Comparing antibody Fv variants against Delta-vph

The target is Delta-vph from Gammaproteobacteria: MKHHAQTSADGFTLDIVYPMHPLWSQVIEHVSQRYQEAFFAELKQFMPAYLTLIEGGQIISVCGFRIAEDEPLFLEQYLEDDAQKLVSNVFNCDVKRSNLVEFGHLASFAKGMSSLHFYLIAEMLVNLGFEWCIFTATDPLHAMMARLGLEPHIIAQADQNKVPDAESTWGSYYEHQRRVLAGNLQKGLERLRLVQERKRKQA

The starting Fv, with its heavy chain (HC) and light chain (LC) each numbered sequentially: VH: EVQLVQSGAEVKKPGASVKVSCKASGYTSTYDPIHWVRQAPGQGLEWIGGIVPGLGKIVYRRKFQGRVTMTADTSTSTVYMELSSLRSEDTAVYYCARQDYSRGLDVWGQGTLVTVSS VL: DVQVTQSPSSLSASVGDRVTITCRSSQSLLFAFGGNALSWYLHKPGKAPQLLIYEASNRESGVPDRFSGSGSGTDFTLTISSLQPEDFATYYCMQFLARPLTFGQGTKVEIK

Computed backbone of the complex, before any changes:
């Protein structure tokens, strides 16, 4: 029985993995292991769903997400106001909480796959009707996104002093400066299409 | 197999509201969008809106904004569409349908006739 | 919004005829993976629409091989190679790349 995944001609599959999904425990193990290895983190909570990139039956990239309409966002601990209000001010438009997603557990898992993974994520979320994303990123990730032309905007600093039990739960995660960034999914998708078109022409 | 079963036909007066249910059975994901599409007599298919039950994400066609409400009860695998301030031109067969990411609307309910007459 | 336009709006044909219906989108329907977000449906009075073709060219399970789809990007075609009595119906294309989902106006295939 096939879940409603998208499979490319190149053998990549993108799927939404949630607690009842057959791959849930593998995704959770993957995320837990990556954060333990990278930061000595012992994660206690996980995202309610993961956008999961699969190649040849193997998980090669994951990105957790949470819908702002359904619950408070994890990163709202860093913010002085509701996420949708701050994003509305920065982008000078009316951002609805129902159209806003938080990404979490963002980590690059495969060299050269970040732009494809971002493209597939943006395409799926735009197809579902979302417009805005918000997430915590390091300066290197922010710089990489800027080089791709994604134009995420800084919303706040991710201050570990606003997170309960940060050191015991997140290990060295906050030793690298973290920022809360936001972006428009449709504009990001348009830019990522151009990046992918250039790669296809050069191949 | 996946099936969508809708509530029965309704007869309403202008100005009233109608609420149609759509219950999913079989192997379904709460992350599959469920859409509502109608066909008035002599007309083509018209999309009304859709809901992603597991995400609570709802999008309405602009024409229906303010008159339609879509909800989901994930515990019973049921989605609902309520259309208010009914007019005679709302007389139509109303379908729910599941969106598959690659196939589009691949599973359809049997349809619910809503008749609006004075 | 993404608009899709069908042609013709109706046609008359005999059993055994080859039938061609076109659908044009106001913008490209191509997914990242190279599939097109365009599906074709058969609709008869009193019945739910039936999926025939998905991603422009893939036949849904149980659909006879006389039905075929082609095209990519903005221009798409549904072909019935040899029309059967059960094929007299109204046919719709639909884009599902973006919301709102939009249907073509329909093509009614009538017996000559």
């Amino acid at each position: 029985m096939k879940h409603h995944a998208q499979t490319s001609a190149d053998g990549f599959t993108l799927d939404i993995v949630y607690p009842m999904h057959p791959l849930w425990s593998q995704v959770i193990e993957h995320v837990s292991q990556r954060y333990q290895e990278a930061f000595f983190a012992e994660l206690k909570q996980f995202m309610p769903a993961y956008l999961t990139l699969i190649e040849g039956g193997q998980i090669i990239s994951v990105c957790g997400f949470r819908i702002a309409e359904d619950e408070p966002l994890f990163l709202e601990q860093y913010l002085e106001d509701d996420a949708q209000k701050l994003v509305s001010n920065v982008f000078n438009c009316d951002v609805k909480r129902s159209n806003l997603v938080e990404f979490g557990h963002l980590a690059s898992f495969a060299k050269g796959m970040s732009s494809l993974h971002f493209y597939l994520i943006a395409e799926m979320l735009v197809n579902l009707g979302f417009e805005w994303c918000i997430f915590t990123a390091t300066d290197p990730l922010h710089a990489m996104m800027a080089r791709l032309g994604l134009e995420p905007h800084i919303i706040a600093q991710a201050d570990q002093n606003k997170v309960p039990d940060a050191e015991s739960t997140w290990g060295s995660y906050y030793e690298h400066q973290r920022r809360v960034l936001a972006g428009n999914l449709q504009k990001g998708l348009e830019r990522l299409r151009l990046v992918q078109e250039r790669k296809r022409k050069q191949a | 197999e996946v099936q969508l079963v809708q509530s029965g036909a309704e007869v309403k007066k202008p100005g009233a509201s109608v609420k149609v249910s759509c219950k999913a059975s079989g192997y379904t994901s709460t992350y599959d969008p469920i859409h509502w599409v109608r066909q008035a007599p002599g007309q083509g298919l018209e999309w009304i809106g859709g809901i992603v039950p597991g995400l609570g994400k709802i999008v309405y066609r602009r024409k229906f904004q303010g008159r339609v409400t879509m909800t989901a009860d994930t515990s019973t695998s049921t989605v609902y569409m309520e259309l208010s301030s009914l007019r005679s031109e709302d007389t139509a067969v109303y379908y729910c349908a599941r969106q598959d990411y690659s196939r589009g609307l691949d599973v359809w309910g049997q349809g619910t006739l809503v008749t609006v007459s004075s | 919004d993404v608009q899709v336009t069908q042609s013709p709006s109706s046609l008359s044909a005999s059993v055994g005829d080859r039938v061609t219906i076109t659908c044009r989108s106001s913008q490209s329907l191509l997914f990242a993976f190279g599939g097109n977000a365009l599906s074709w449906y058969l609709h008869k009075p009193g019945k739910a629409p039936q999926l025939l073709i998905y991603e422009a060219s893939n036949r849904e399970s149980g659909v006879p091989d006389r039905f075929s789809g082609s095209g990519s990007g903005t221009d798409f075609t549904l072909t019935i190679s040899s029309l059967q009595p059960e094929d007299f119906a109204t046919y719709y294309c639909m884009q599902f790349l973006a919301r709102p989902l939009t249907f073509g106006q329909g093509t009614k295939v009538e017996i000559k």

All structures and binding effects here are computed, not measured.

Round 1 pairs HC Q99E with LC R99Q, and the predicted effect on binding is strongly detrimental. In the starting design, our first reference, HC Gln99 in CDR-H3 hydrogen-bonds to target Asn127, while LC Arg99 in CDR-L3 bonds to that residue's backbone and rests against target Leu128. The variant cannot be placed reliably on the target. Adding an acid and removing a long cation may upset the bonding around Asn127, but either substitution could be responsible.

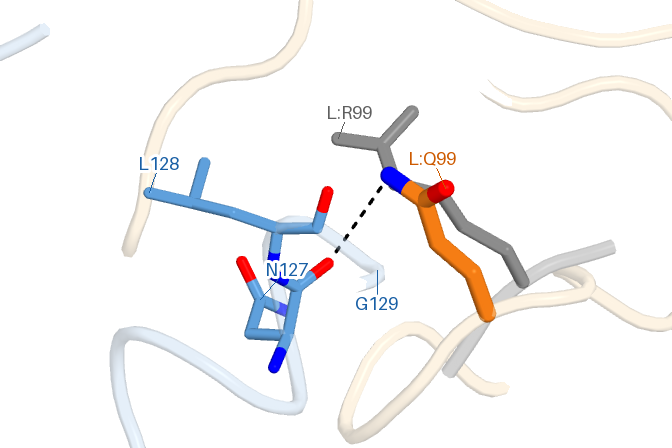
LC R99Q beside target Asn127, Leu128 and Gly129, with the old side chain gray, the new one orange and target residues blue. These views use one predicted model apiece and draw its polar contacts as dashes; the text follows the consensus of the predictions, so the two can differ.

Round 2 tries HC Y27M in CDR-H1 and HC D100Y in CDR-H3, which together severely compromise predicted affinity. Neither original residue holds a steady contact with the target, and the variant has no dependable pose, so contacts don't explain the loss. An effect on loop shape is possible.

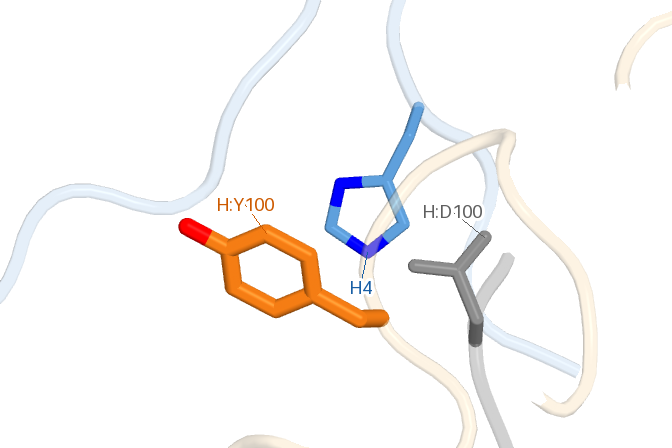
HC D100Y with target His4.

Round 3 combines HC Y31F and HC Y101G, and the variant is predicted to bind worse. In the reference, HC Tyr31 in CDR-H1 lies against target Ile16 and Tyr18, and HC Tyr101 in CDR-H3 hydrogen-bonds to target Glu123. The first substitution removes a hydroxyl, and the second removes a whole side chain and frees the backbone. The variant's placement is uncertain, and this round alone cannot separate the two.

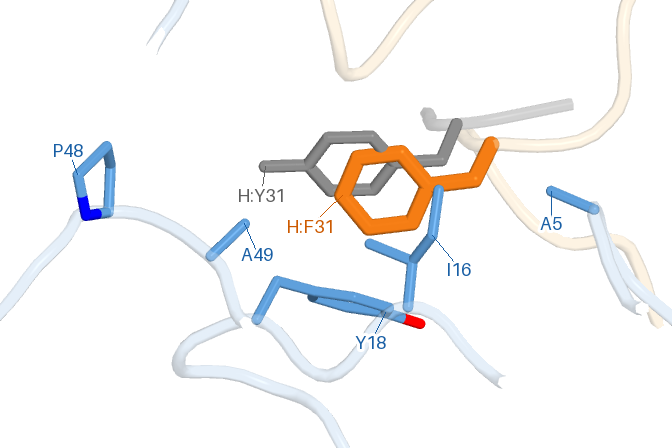
HC Y31F among target Ala5, Ile16, Tyr18, Pro48 and Ala49.

Round 4 is HC Y27D with HC D32T: one to drop, as modelled binding is far worse. Neither CDR-H1 position has a consistent target partner in the reference, and no convincing complex emerges for the variant. The pair removes a ring and relocates a negative charge within the loop, but the contacts offer no explanation.

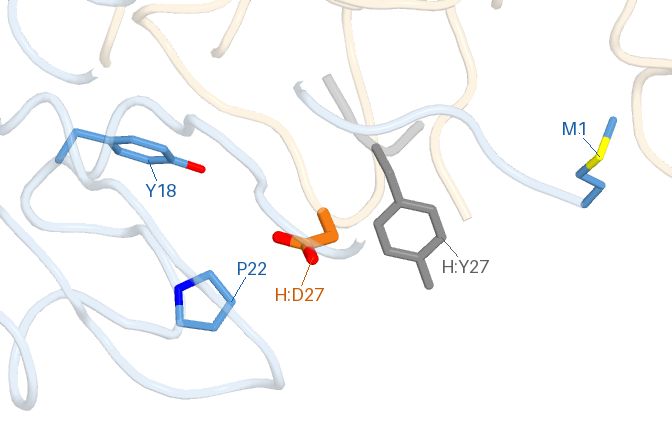
HC Y27D near target Met1, Tyr18 and Pro22.

Round 5 brings in LC F31L and LC F96H, and this variant is predicted to engage the target more strongly than the reference does. LC Leu31 in CDR-L1 sits against target Glu123, as the phenylalanine does. LC His96 in CDR-L3 keeps the hydrogen bond to target Asn127, which uses the binder's backbone and so needs no particular side chain. Nearby, LC Ala32 gains packing against target Leu120. A smaller neighbor may let it settle closer, though the credit belongs to the pair. Both substitutions enter the reference.

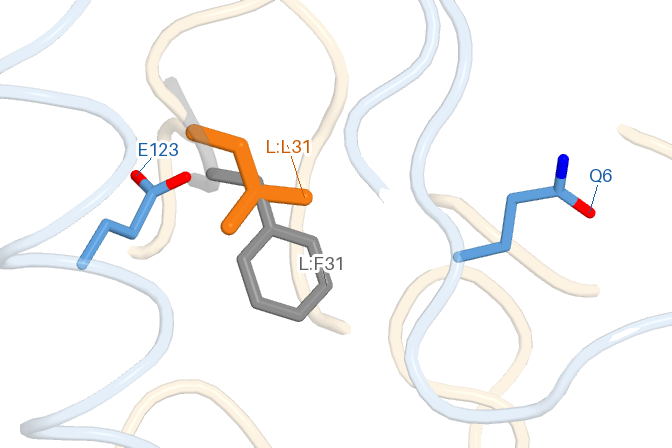
LC F31L with target Gln6 and Glu123.

Round 6 tests HC Y27L and HC S102T, and the model says they leave the interface about as strong. In the updated reference, HC Tyr27 leans on target Met1 and Lys2 and hydrogen-bonds to Tyr18, whereas leucine only grazes target His3. Serine and threonine at HC 102 in CDR-H3 both just brush target Gln6. The tyrosine's contacts seem to be worth little, and the reference stays.

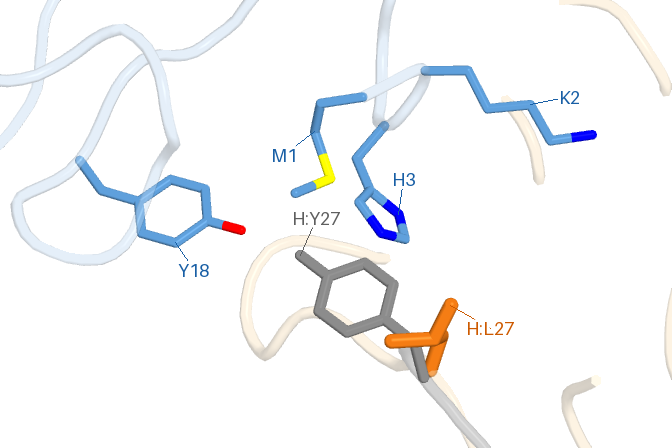
HC Y27L beside target Met1, Lys2, His3 and Tyr18.

Round 7 pairs HC D32Y with LC A32H, and the computed effect on binding is highly unfavorable. HC Asp32 touches target His4 in this reference. LC Ala32 nestles against the target helix at Tyr119 and Leu120, with its backbone hydrogen-bonded to Glu123. The variant has no trustworthy pose. A backbone that close probably leaves little room for a histidine ring, although the bulky new HC tyrosine could also be at fault.

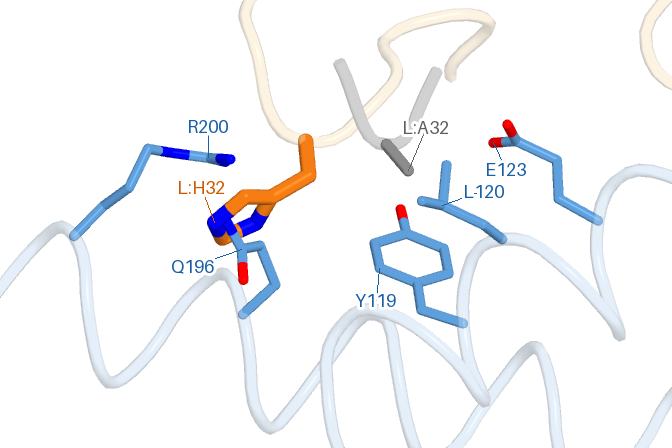
LC A32H, with the variant laid onto the earlier design's pose, near target Tyr119, Leu120, Glu123, Gln196 and Arg200.

Round 8 introduces HC S29L and HC K57F, which sharply reduce predicted affinity. HC Ser29 in CDR-H1 hydrogen-bonds to target His4. HC Lys57 in CDR-H2 bonds to target Asn99 and the backbones of Ser98 and Gly129, while lying along Gly129 and Phe130. Lysine suits such a site because its amine can donate to carbonyl oxygens while its carbon chain packs. Neither replacement side chain can hydrogen-bond, a plausible cause, though the variant's placement is too uncertain to check.

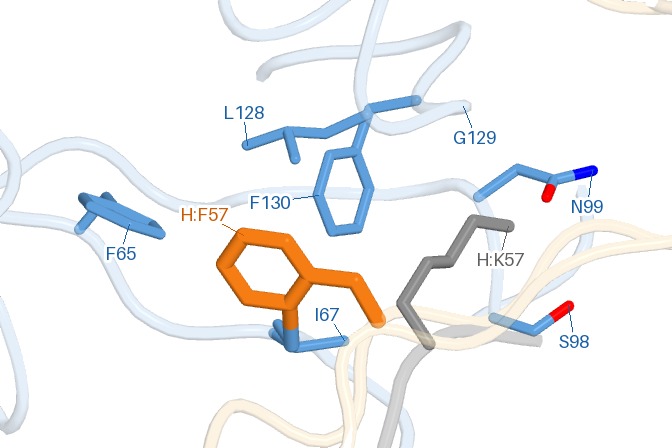
HC K57F at the target patch that includes Ser98, Asn99, Gly129 and Phe130.

Round 9 combines HC Y101G with LC E60F, and the variant is expected to bind about as well as the reference, which stays. HC Tyr101 contacts target Ala5, Gln6, Glu123, Met124 and Asn127, with a hydrogen bond to Glu123, while glycine hardly reaches Ala5. LC 60 in CDR-L2 has no stable contact either way. The well-connected tyrosine thus looks dispensable. That casts suspicion on HC Y31F in round 3, although the background differs.

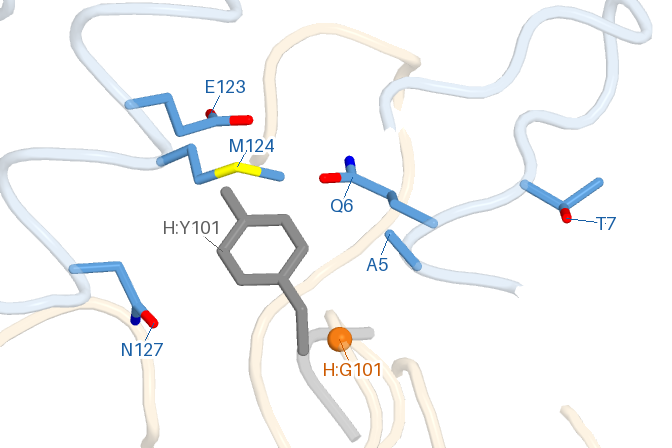
HC Y101G with target Ala5, Gln6, Thr7, Glu123, Met124 and Asn127.

Round 10 is LC L30A with LC G35R, both in CDR-L1: a keeper, with better predicted binding. LC Leu30 only skims target Tyr119, Glu123, Arg193 and Arg200, whereas alanine packs against Arg193. LC Gly35 has no steady partner, but arginine forms a salt bridge with target Glu123.

The pose also shifts. HC Val52 now meets target Leu128, and LC Ala32 gains a backbone hydrogen bond to target Tyr119 and packing against Gln196. In exchange, HC Tyr31 loses target Ile16, and HC Leu55 loses target Phe65 and Phe130. Charge pairing is an appealing explanation, but trimming the leucine may also help the loop reseat. Both substitutions carry forward.

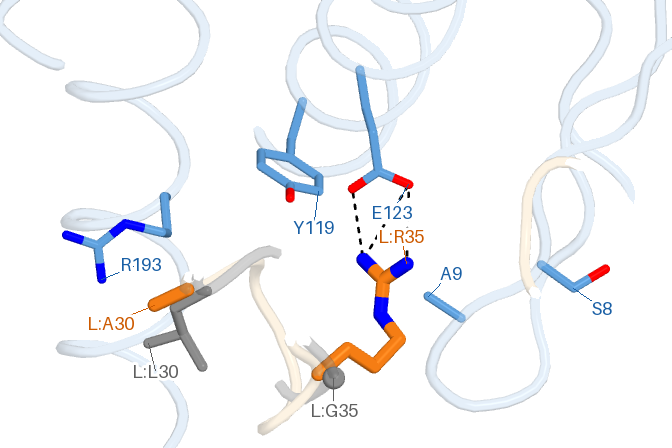
LC L30A and LC G35R, with the old binder laid onto the new pose, near target Ser8, Ala9, Tyr119, Glu123 and Arg193.

Round 11 tries HC S29N and LC R35K, and the modelled variant engages the target about as strongly as the reference. HC Asn29 gives up serine's packing against target His4. LC Lys35 preserves the salt bridge to target Glu123 and adds a hydrogen bond to the Ser8 backbone. Elsewhere, HC Tyr31, HC Leu55 and LC Phe33 pick up target Ile16, Phe65 and Tyr119, respectively. Either cation appears to serve, but the extra contacts bring no net gain, so neither substitution is kept.

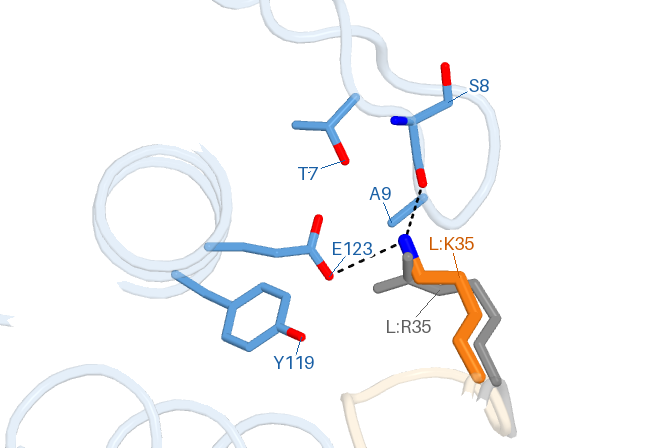
LC R35K beside target Thr7, Ser8, Ala9, Tyr119 and Glu123.

Round 12 tests HC Y27E with LC R99Y, and the model says they strengthen the interface. HC Tyr27 rests on target Lys2 and bonds to the backbones of Lys2 and His3, while glutamate makes no lasting contact. LC Tyr99 retains arginine's hydrogen bond to the target Asn127 backbone and adds packing against Asn127 and Gly129. A ring that covers this surface while still donating a hydrogen bond is the likelier source of the gain, though it is not tested alone. The pair joins the reference.

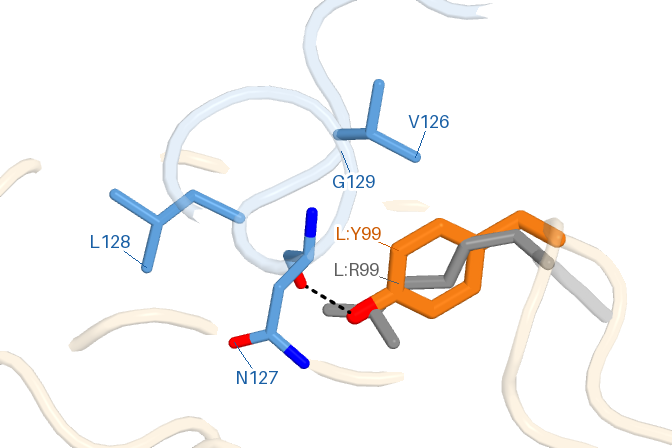
LC R99Y with target Val126, Asn127, Leu128 and Gly129.

Round 13 pairs HC S29D with LC L31I, and the predicted effect on binding is severely detrimental. HC Asp29 still touches target His4 but loses serine's hydrogen bond to its backbone. LC Ile31, like leucine in this pose, makes only glancing contact with target Tyr119, Glu123 and Arg193, and it also grazes Glu197. LC Ala30 trades packing against target Arg193 for a backbone hydrogen bond, and HC Tyr31 loses target Ala5. Since asparagine at HC 29 is tolerated in round 11, losing serine seems an insufficient explanation. The new charge, or isoleucine's branching near the backbone, may matter more.

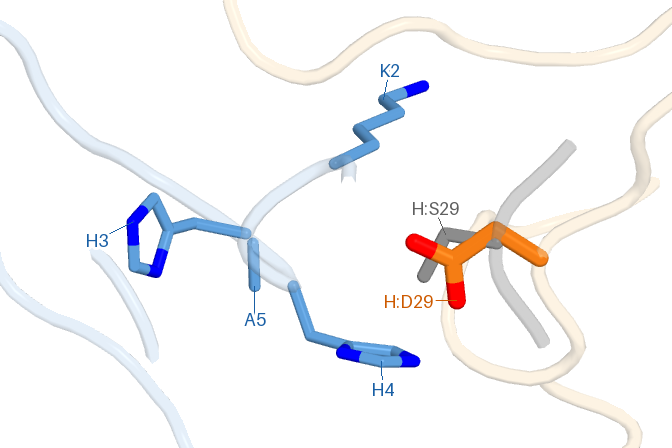
HC S29D beside target Lys2, His3, His4 and Ala5.

Round 14 makes HC E27Y and HC Y101F, which leave predicted affinity about the same. The restored HC Tyr27 only brushes target His3, where glutamate has no steady contact. HC Tyr101 lies against target Thr7, Glu123 and Asn127, and phenylalanine against Ala5, Asn127 and Leu128. The hydroxyl seems unnecessary, and the uneventful reversal at HC 27 supports LC R99Y as the main contributor in round 12. The reference is unchanged.

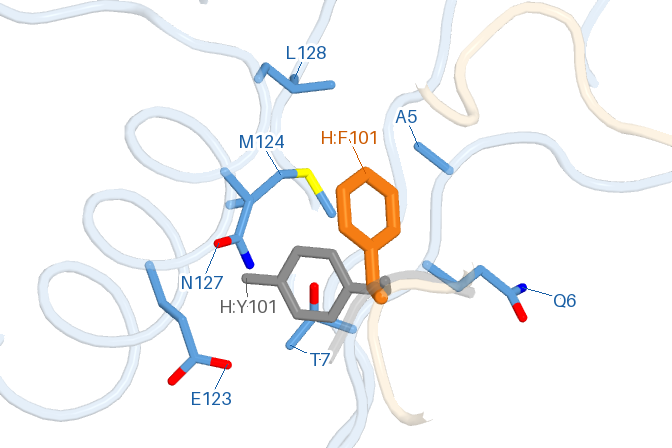
HC Y101F among target residues including Ala5, Thr7, Glu123, Asn127 and Leu128.

The best design overall is the round 12 variant, carrying HC Y27E and LC L30A, F31L, G35R, F96H and R99Y. Its interface is confidently modelled, and it is predicted to bind far better than the start.

Its sequence is: VH: EVQLVQSGAEVKKPGASVKVSCKASGETSTYDPIHWVRQAPGQGLEWIGGIVPGLGKIVYRRKFQGRVTMTADTSTSTVYMELSSLRSEDTAVYYCARQDYSRGLDVWGQGTLVTVSS VL: DVQVTQSPSSLSASVGDRVTITCRSSQSLALAFGRNALSWYLHKPGKAPQLLIYEASNRESGVPDRFSGSGSGTDFTLTISSLQPEDFATYYCMQHLAYPLTFGQGTKVEIK

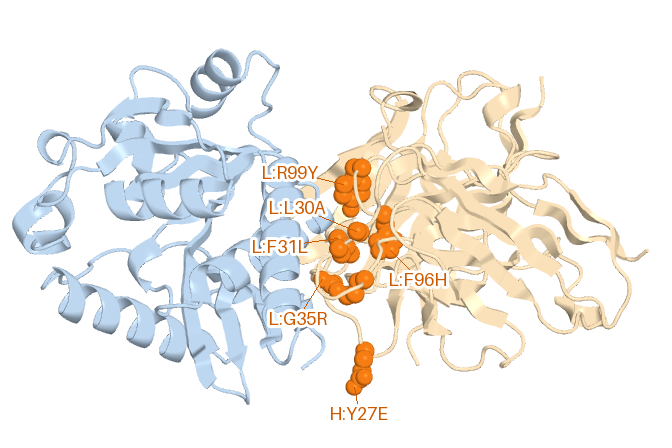
The whole final complex, with the target pale blue, the binder pale orange and side chains that differ from the start as orange spheres.

Against this target, the predictions favor a CDR-L1 that fits closely to the helical surface around target Tyr119, Glu123 and Arg193. That means small residues at LC 30 and 32, leucine at LC 31, and arginine or lysine at LC 35 to pair with Glu123. LC Phe33, never varied, spreads its ring across a patch including target Leu116, Tyr119 and Arg200. Around target Asn127 to Phe130, they favor a hydrogen-bonding aromatic at LC 99 and lysine at HC 57, supported by hydrophobic packing from HC Pro33, Val52 and Leu55. Near the target's N-terminus, they favor a small, neutral polar residue at HC 29 and tyrosine at HC 31.

HC 27 and HC 101 look permissive. The changes to avoid, each seen only as half of a pair, are bulk at position 32 of either chain, acid at HC 29 or HC 99, hydrophobic replacements at HC 29 or HC 57, and glutamine at LC 99. HC Asp32 and Asp100 are also safer left alone, since predicted binding can fall steeply even when the replaced residues show little contact with the target.